# Fitting a minibinder to a bacterial DNA repair methyltransferase

A phenylalanine, flanked by a proline and an isoleucine, stands out in a proline-rich loop of bacterial methylated-DNA--protein-cysteine methyltransferase. That protein is the target here, and the binder is a 67-residue minibinder.

Target sequence: MNYKYTYESPLGTMIMLGTLTYLTDLFFVDESHAPTYDDAEYIEQLTGPFEVTIMWLDQYFNGQKPFITPPIQLEGTEFRKSVWSVLQTISYGETTTYGEIGKKIAEKQGKDKMSAQAVGGAVGHNPISIIIPCHRVIGSNGKLTGYAGGIERKKYMLDLEAKHK

Starting binder sequence: MEAIPFRFDRIIDEEEFEEQMERFEERIERRREKSKDKGNREVSIRVLERMKEFLTEYYEESEKARQ

Structure prediction before any mutation:
Amino acid sequence: MNYKYTYESPLGTMIMLGTLTYLTDLFFVDESHAPTYDDAEYIEQLTGPFEVTIMWLDQYFNGQKPFITPPIQLEGTEFRKSVWSVLQTISYGETTTYGEIGKKIAEKQGKDKMSAQAVGGAVGHNPISIIIPCHRVIGSNGKLTGYAGGIERKKYMLDLEAKHK
Amino acid sequence: MEAIPFRFDRIIDEEEFEEQMERFEERIERRREKSKDKGNREVSIRVLERMKEFLTEYYEESEKARQ
Repeated sequence: MNYKYTYESPLGTMIMLGTLTYLTDLFFVDESHAPTYDDAEYIEQLTGPFEVTIMWLDQYFNGQKPFITPPIQLEGTEFRKSVWSVLQTISYGETTTYGEIGKKIAEKQGKDKMSAQAVGGAVGHNPISIIIPCHRVIGSNGKLTGYAGGIERKKYMLDLEAKHK
Repeated sequence: MEAIPFRFDRIIDEEEFEEQMERFEERIERRREKSKDKGNREVSIRVLERMKEFLTEYYEESEKARQ
């Protein structure tokens, strides 16, 4: 059984998708890789995972470091999941680069290099916006570059985290 | 498919524990007041009550470690 719920954030409307057990998607309605889903297959209803997600988002946008992680189920290629796993290690108020992520992935696979374009693609297909912190990934020259939800949202979140770090 | 469990991400003090418990209780009361969709309301309340139990256990273990 699939469920959906809407969250009104300071950065715009977000949708959460999931089951009674897991959050599976969290995204701004206009994200470049927002999932396409058949609305008729989803029940608009608050669930346990959505309750925790809302608490997480409330704390985050209030400038607090959230203390509860909702239960999450991730689907995607093994490569994408490995990238998303590395993203989850980026601490609140900190940033990393696409190159550093690629280096970590390559090291785990016993390889010398990883495609920057492949890493960027996986980062851009992040299914759980904010909680999996792809906004914390920047270019090696310090440029904010891209974000599925737009560079202005990325700047807002980085500034918010830097202020309350 | 990768699953990430529900978890607490940091140790909290008594003041934050009490604050979070109040937020859980407030959410439970709002769910009890809704008459629509009774079956799903009961499931949501059960989940929230279980979260309160987990938070209490977590806080008590955190206090033991601090002592």

All the structures and binding effects described here come from computational prediction, with nothing measured at the bench. Each step applies one or more edits to the baseline, meaning the best design so far, and is compared with it.

## The binder's N-terminal segment and its neighbors

Step 1 is F8Y, in the binder's N-terminal loop, and it ranks lower than the starting design. The edit adds a polar hydroxyl to an aromatic ring. Neither version can be placed reliably on the target, so no contact explains the drop. Phe8 stays.

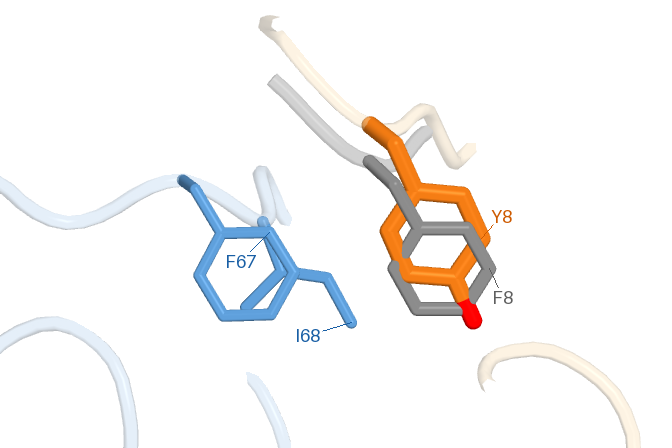
The F8Y edit near target Phe67 and Ile68, with the old side chain in gray, the new one in orange and target residues in blue. Only one of the repeated predictions is pictured each time, with dashes for its possible hydrogen bonds; the text goes by what most predictions agree on, which may be fewer bonds.

Step 2 combines I12A in the loop, Q20H and R23Q in the first helix, and L55F in the second, and the set is computed to be unfavorable. It shrinks one hydrophobic side chain, enlarges another, introduces an imidazole and removes a positive charge. The binding mode remains uncertain and the effects cannot be separated. All four are dropped.

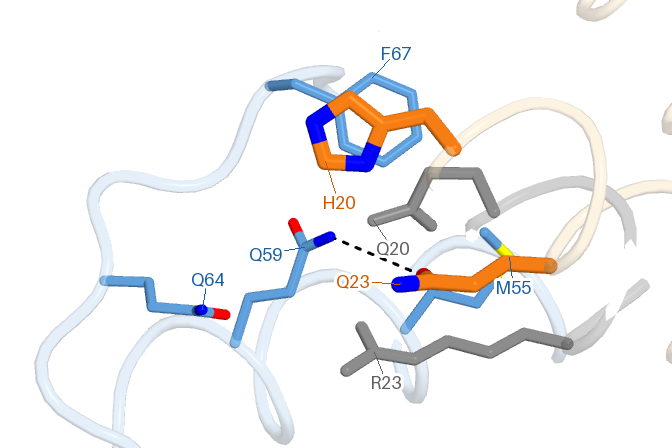
Q20H and R23Q, shown with target Met55, Gln59, Gln64 and Phe67.

In step 3, M1Q ranks about level with the baseline. A polar amide replaces the thioether at the very start of the binder, and there is still no dependable placement to interpret. Met1 is retained.

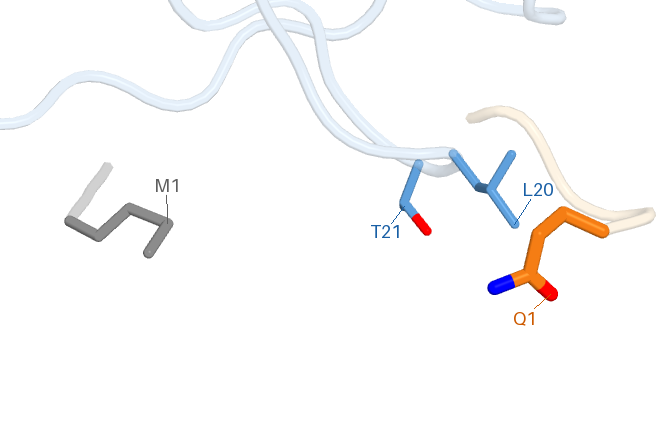
M1Q, with target Leu20 and Thr21.

E16V, in the first helix, ranks lower in step 4. Valine removes a charge and is generally less comfortable in a helix than glutamate. That could be the cost, but it is a guess without a trustworthy complex. The binder keeps Glu16.

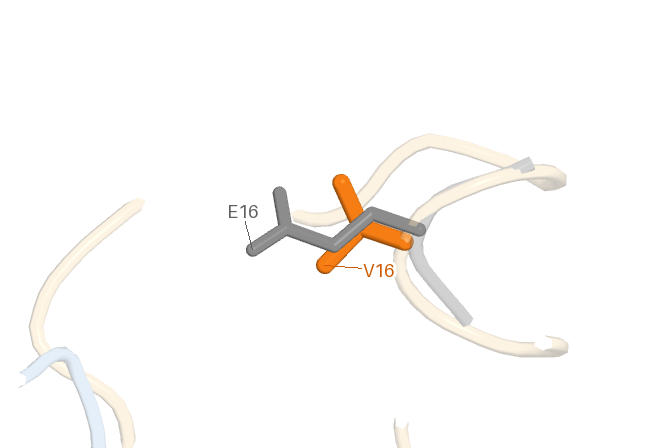
E16V, with no target residue near enough to draw.

Step 5 tries I12V in the loop, which is computed to be unfavorable. The side chain keeps its branching and loses a single carbon. With the docking unresolved both before and after, the reason is unknown, and the starting design remains the baseline.

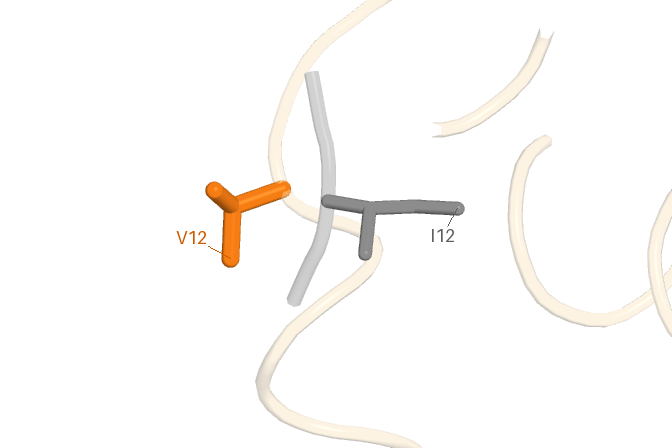
I12V, with no target residue within drawing range.

Step 6 is A3V, in the binder's short N-terminal strand, and it ranks far higher. The binder now has a well-defined position on the target, with Val3 resting against target Tyr22. Valine offers that aromatic ring more hydrophobic surface than alanine does, and its branched side chain favors an extended backbone. A reasonable inference is that it both adds packing and helps the strand line up along the target. This design becomes the baseline.

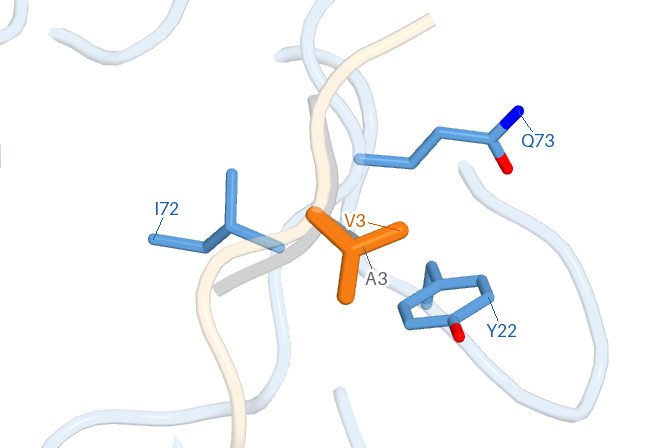
A3V among target Tyr22, Ile72 and Gln73.

## The first helix and the loop leading into it

In step 7, R31Y in the first helix is computed to be strongly favorable. Binder Arg31 forms a salt bridge with target Glu51, whereas Tyr31 hydrogen-bonds to target Tyr5. New packing appears elsewhere: binder Phe24, Val43 and Ser44 meet target Glu51, Gln45 and Leu46, respectively. Meanwhile binder Arg10, Gln20 and Arg23 give up their respective hydrogen bonds to the target's Pro66 backbone, Gln59 and Gln64.

Closer seating of both helices seems to outweigh the lost polar contacts, so an existing salt bridge does not prove that a residue is the best choice. Tyr31 is carried forward alongside Val3.

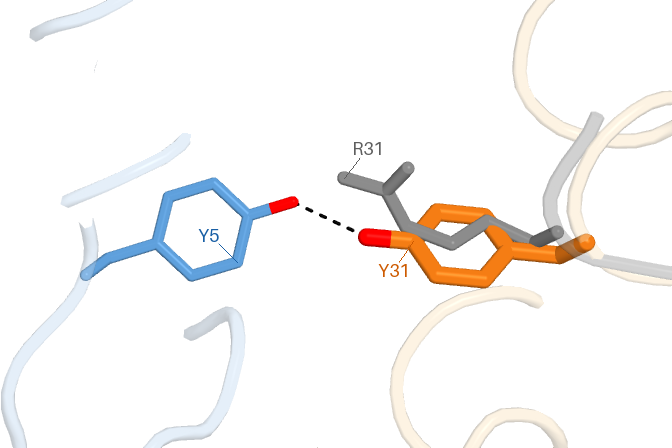
R31Y beside target Tyr5.

Step 8, the loop edit D9I, ranks lower. Binder Asp9 pairs its backbone with that of target Phe67, packs against the same residue, and hydrogen-bonds to both the backbone and side chain of target Thr69. Isoleucine keeps only the Phe67 packing.

The binder shifts, so that its Arg7 loses backbone pairing with target Thr69 and its Phe6 leaves target Val52 and Pro71. New contacts with target Lys65, Gln59 and Met55 do not make up the difference. Aspartate probably holds the loop in register through hydrogen bonds that a hydrocarbon side chain cannot make. Asp9 stays.

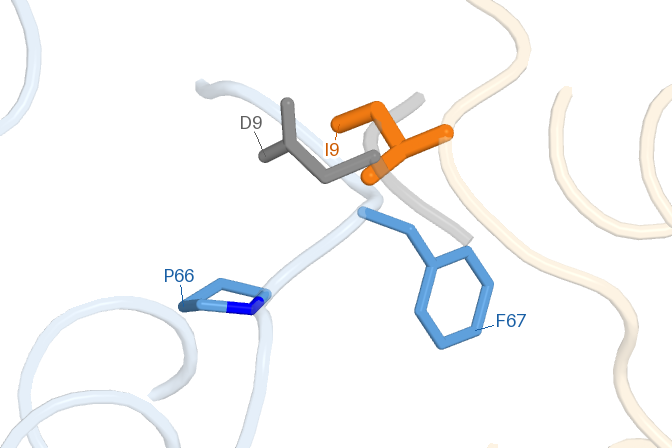
D9I, with target Pro66 and Phe67.

R23E, in the first helix, ranks far lower in step 9. Binder Arg23 only grazes target Asp58 and Asn62, yet with glutamate there the complex can no longer be modelled with confidence. Such light contact hardly explains a loss this large. One possibility is that reversing the charge creates repulsion with target Asp58, and another is that it disturbs the binder's own glutamate-rich helix. Arg23 is kept.

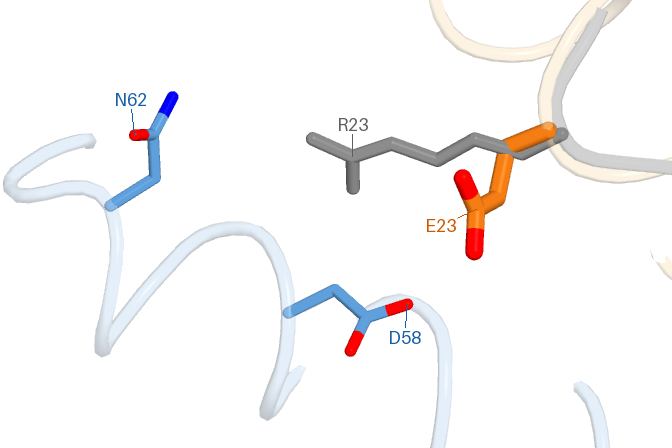
R23E near target Asp58 and Asn62.

## The strand and loop along target residues 67 to 74

Step 10 brings together E2M in the strand, R7K and I12V in the loop, and M51W in the second helix, and the ranking is essentially unchanged. Binder Met51 lies against target Glu51 and Val52. The larger Trp51 reaches target Val52, Ile68, Pro70 and Pro71 and hydrogen-bonds to the Thr69 backbone. Binder Val12, like the isoleucine it replaces, contacts target Phe67.

The binder also moves, however, and its positions 2, 4 and 7 lose their backbone pairing with target Leu74, Ile72 and Thr69. Met2 takes over target Tyr22 from Val3, and Lys7 merely brushes target Thr89. Added packing and lost pairing may roughly cancel. The baseline stays as it is.

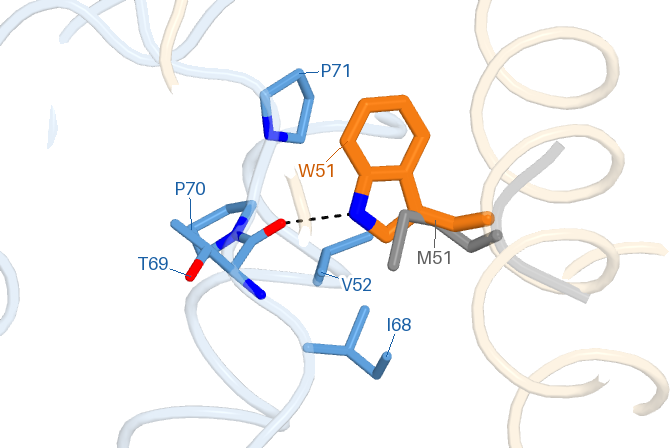
M51W, with target Val52, Ile68, Thr69, Pro70 and Pro71.

Step 11 makes M1G at the N-terminus and F6Y, D9Q and R10K in the loop, a combination computed to be strongly unfavorable. Gly1 has no side chain to maintain the packing of Met1 against target Gln73. Binder Phe6 nestles among target Val52, Ile68 and Pro71, but Tyr6 retains only Ile68, perhaps because a hydroxyl suits that nonpolar patch poorly. Gln9 loses the aspartate's hold on target Phe67 and Thr69, while Lys10 preserves the arginine's contacts with target Lys65 and Phe67.

The binder is displaced, and backbone pairing at its positions 2, 4 and 7 disappears again. No single edit can be blamed, and none is kept.

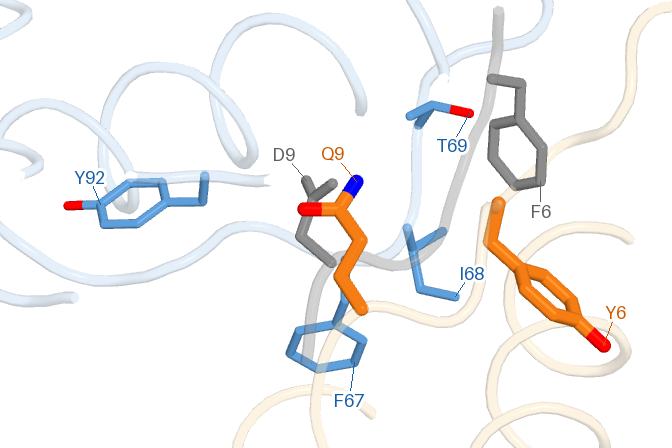
F6Y and D9Q, with target Phe67, Ile68, Thr69 and Tyr92.

In step 12, E2Q in the strand, E16N in the first helix, and K38R and V43K in the second together rank far lower. In the baseline, binder Glu2 pairs with the backbone of target Leu74, and Glu16 has no consistent partner. Binder Lys38 hydrogen-bonds to target Thr6 and lies against Glu44, while binder Val43 packs against target Gln45. The variant has no reliable placement, so the cause cannot be traced. The set does make the binder more positive and puts a charge at a packing position, either of which might matter. It is discarded.

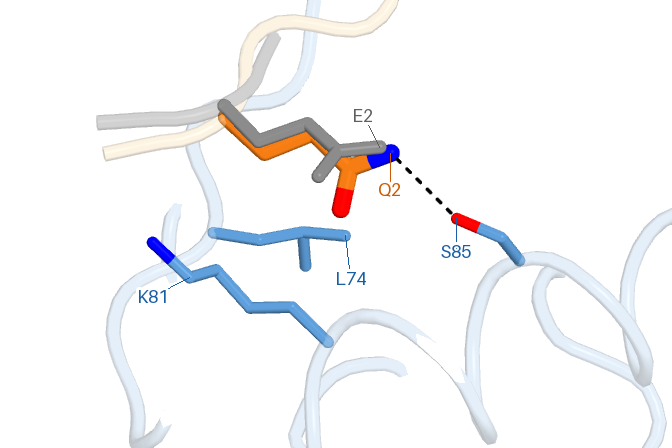
E2Q, with target Leu74, Lys81 and Ser85.

Step 13 is the single strand edit E2P, and it is computed to be highly unfavorable. Where Glu2 makes a backbone hydrogen bond with target Leu74, the proline variant yields no convincing complex. Proline lacks a backbone NH and restricts the chain's geometry, both awkward for strand pairing. Since step 10 loses this same bond without falling in rank, the damage probably extends to the shape of the strand. Glu2 remains.

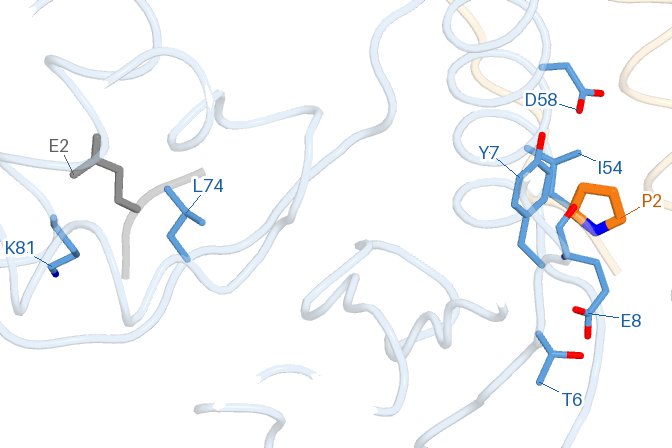
E2P, with target residues including Leu74, Lys81, Ile54 and Asp58.

## The helices facing target Leu20 and Glu51

Step 14 joins I12P in the loop with G39E, N40V and M51A in the second helix, and the result ranks higher. Pro12 keeps the contact that isoleucine makes with target Phe67. Binder Gly39 only skims target Glu44 and Gln45, whereas Glu39 packs against target Leu20. Binder Asn40 has a backbone hydrogen bond to target Gln45, and Val40 instead fits against target Tyr3, Leu20 and Gln45. Ala51 surrenders the methionine's packing and scarcely reaches target Ile68.

The binder settles a little differently. Its Phe6 gains target Pro70 and its Arg7 hydrogen-bonds to target Gln88, while its Phe8 and Asp9 stop packing against target Phe67. Covering the hydrophobic surface around target Leu20 is a plausible source of the gain, as is replacing a flexible glycine within a helix, but no edit is tested alone. All four enter the baseline.

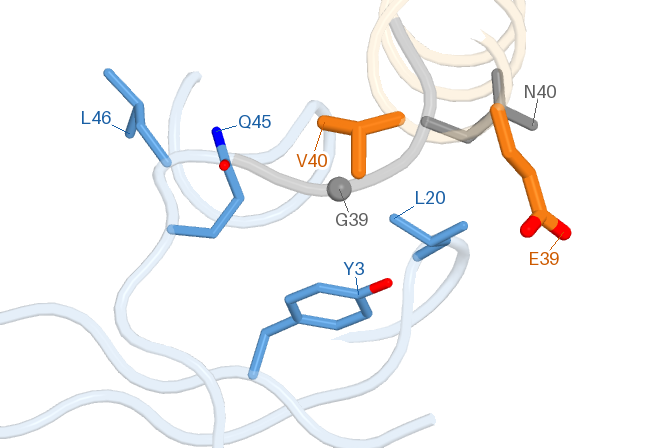
N40V and G39E, with target Tyr3, Leu20, Gln45 and Leu46.

R27K, in the first helix, is computed to be unfavorable in step 15. Both arginine and lysine pack against target Glu51 and Met55 and form a salt bridge with Glu51, so the local contacts do not explain the result. Elsewhere, binder Glu16 loses a hydrogen bond to target Gln64, and binder Tyr31 gains contact with target Thr47. Arginine's broad, flat guanidinium group may simply fit better, and Arg27 stays.

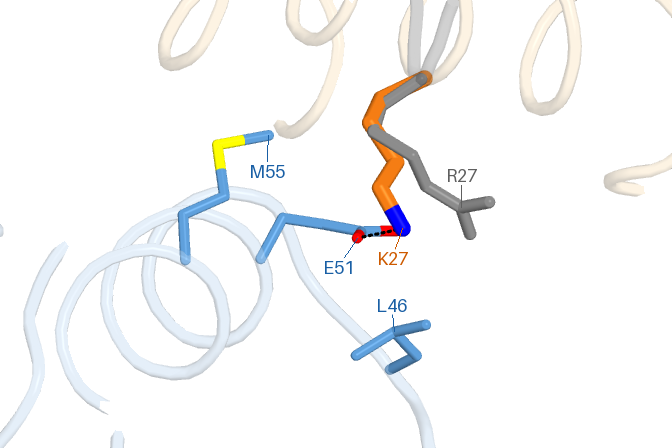
R27K, with target Leu46, Glu51 and Met55.

Step 16 applies E2M in the strand, P5V in the loop, R27G in the first helix and A51R in the second, and it ranks far lower. Met2 keeps the backbone bond to target Leu74 and adds packing against Leu74 and Lys81. Val5 loses the proline's faint contact with target Pro70 and Pro71. Gly27 gives up the arginine's packing and salt bridge, although binder Arg30 now pairs with target Glu51.

Binder Arg51 reaches the target's Thr69 backbone and Pro71, while binder Phe6 loses target Val52, Pro70 and Pro71. Glycine may weaken the helix and Arg51 may crowd out Phe6, but these effects cannot be separated. The set is not adopted.

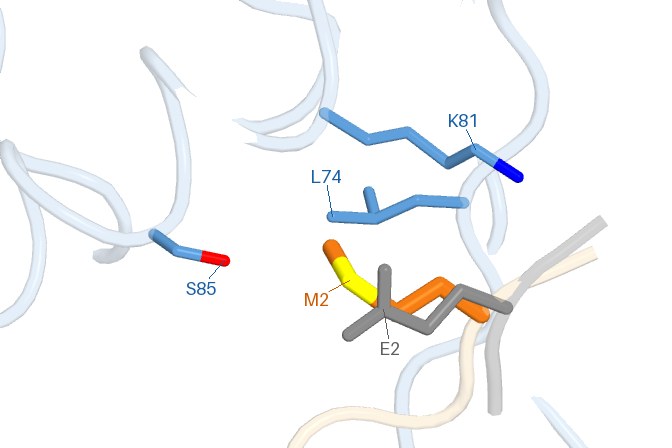
E2M, with target Leu74, Lys81 and Ser85.

## The whole interface

The best design is the one from step 14, carrying A3V, I12P, R31Y, G39E, N40V and M51A. It ranks far higher than the start, and its interface is predicted with confidence.

Final binder sequence: MEVIPFRFDRIPDEEEFEEQMERFEERIERYREKSKDKEVREVSIRVLERAKEFLTEYYEESEKARQ

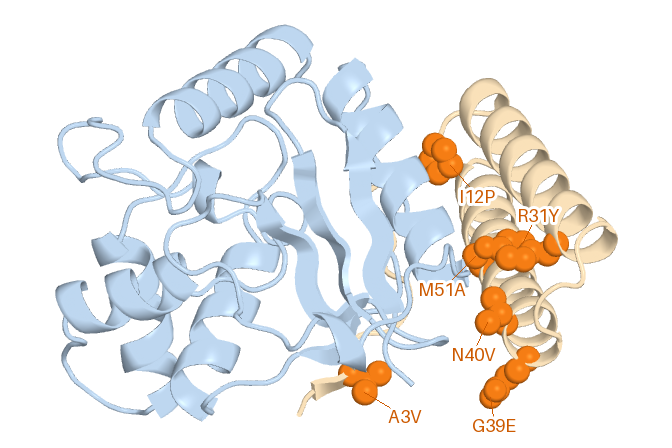
The whole final complex, with the target in pale blue, the binder in pale orange and side chains that differ from the start as orange spheres.

The predictions favor an extended binder segment whose positions 2, 4, 7 and 9 pair with the backbone of target Leu74, Ile72, Thr69 and Phe67. Along it, they favor a branched hydrophobic residue at position 3 against target Tyr22 and a short hydrogen-bond acceptor at 9 for target Thr69. On the first helix, they favor arginine at 23 and 27, facing target Asp58 and Glu51, and tyrosine at 31, which ends up hydrogen-bonded to target Glu51 and the Leu46 backbone.

Grouped edits give weaker support for a nonpolar ring at binder position 6, against target Val52, Ile68, Pro70 and Pro71, and for side chains at 39 and 40 that cover target Leu20. On the same computed evidence, the binder should avoid proline at 2, isoleucine at 9, a negative charge at 23, and lysine or glycine in place of Arg27.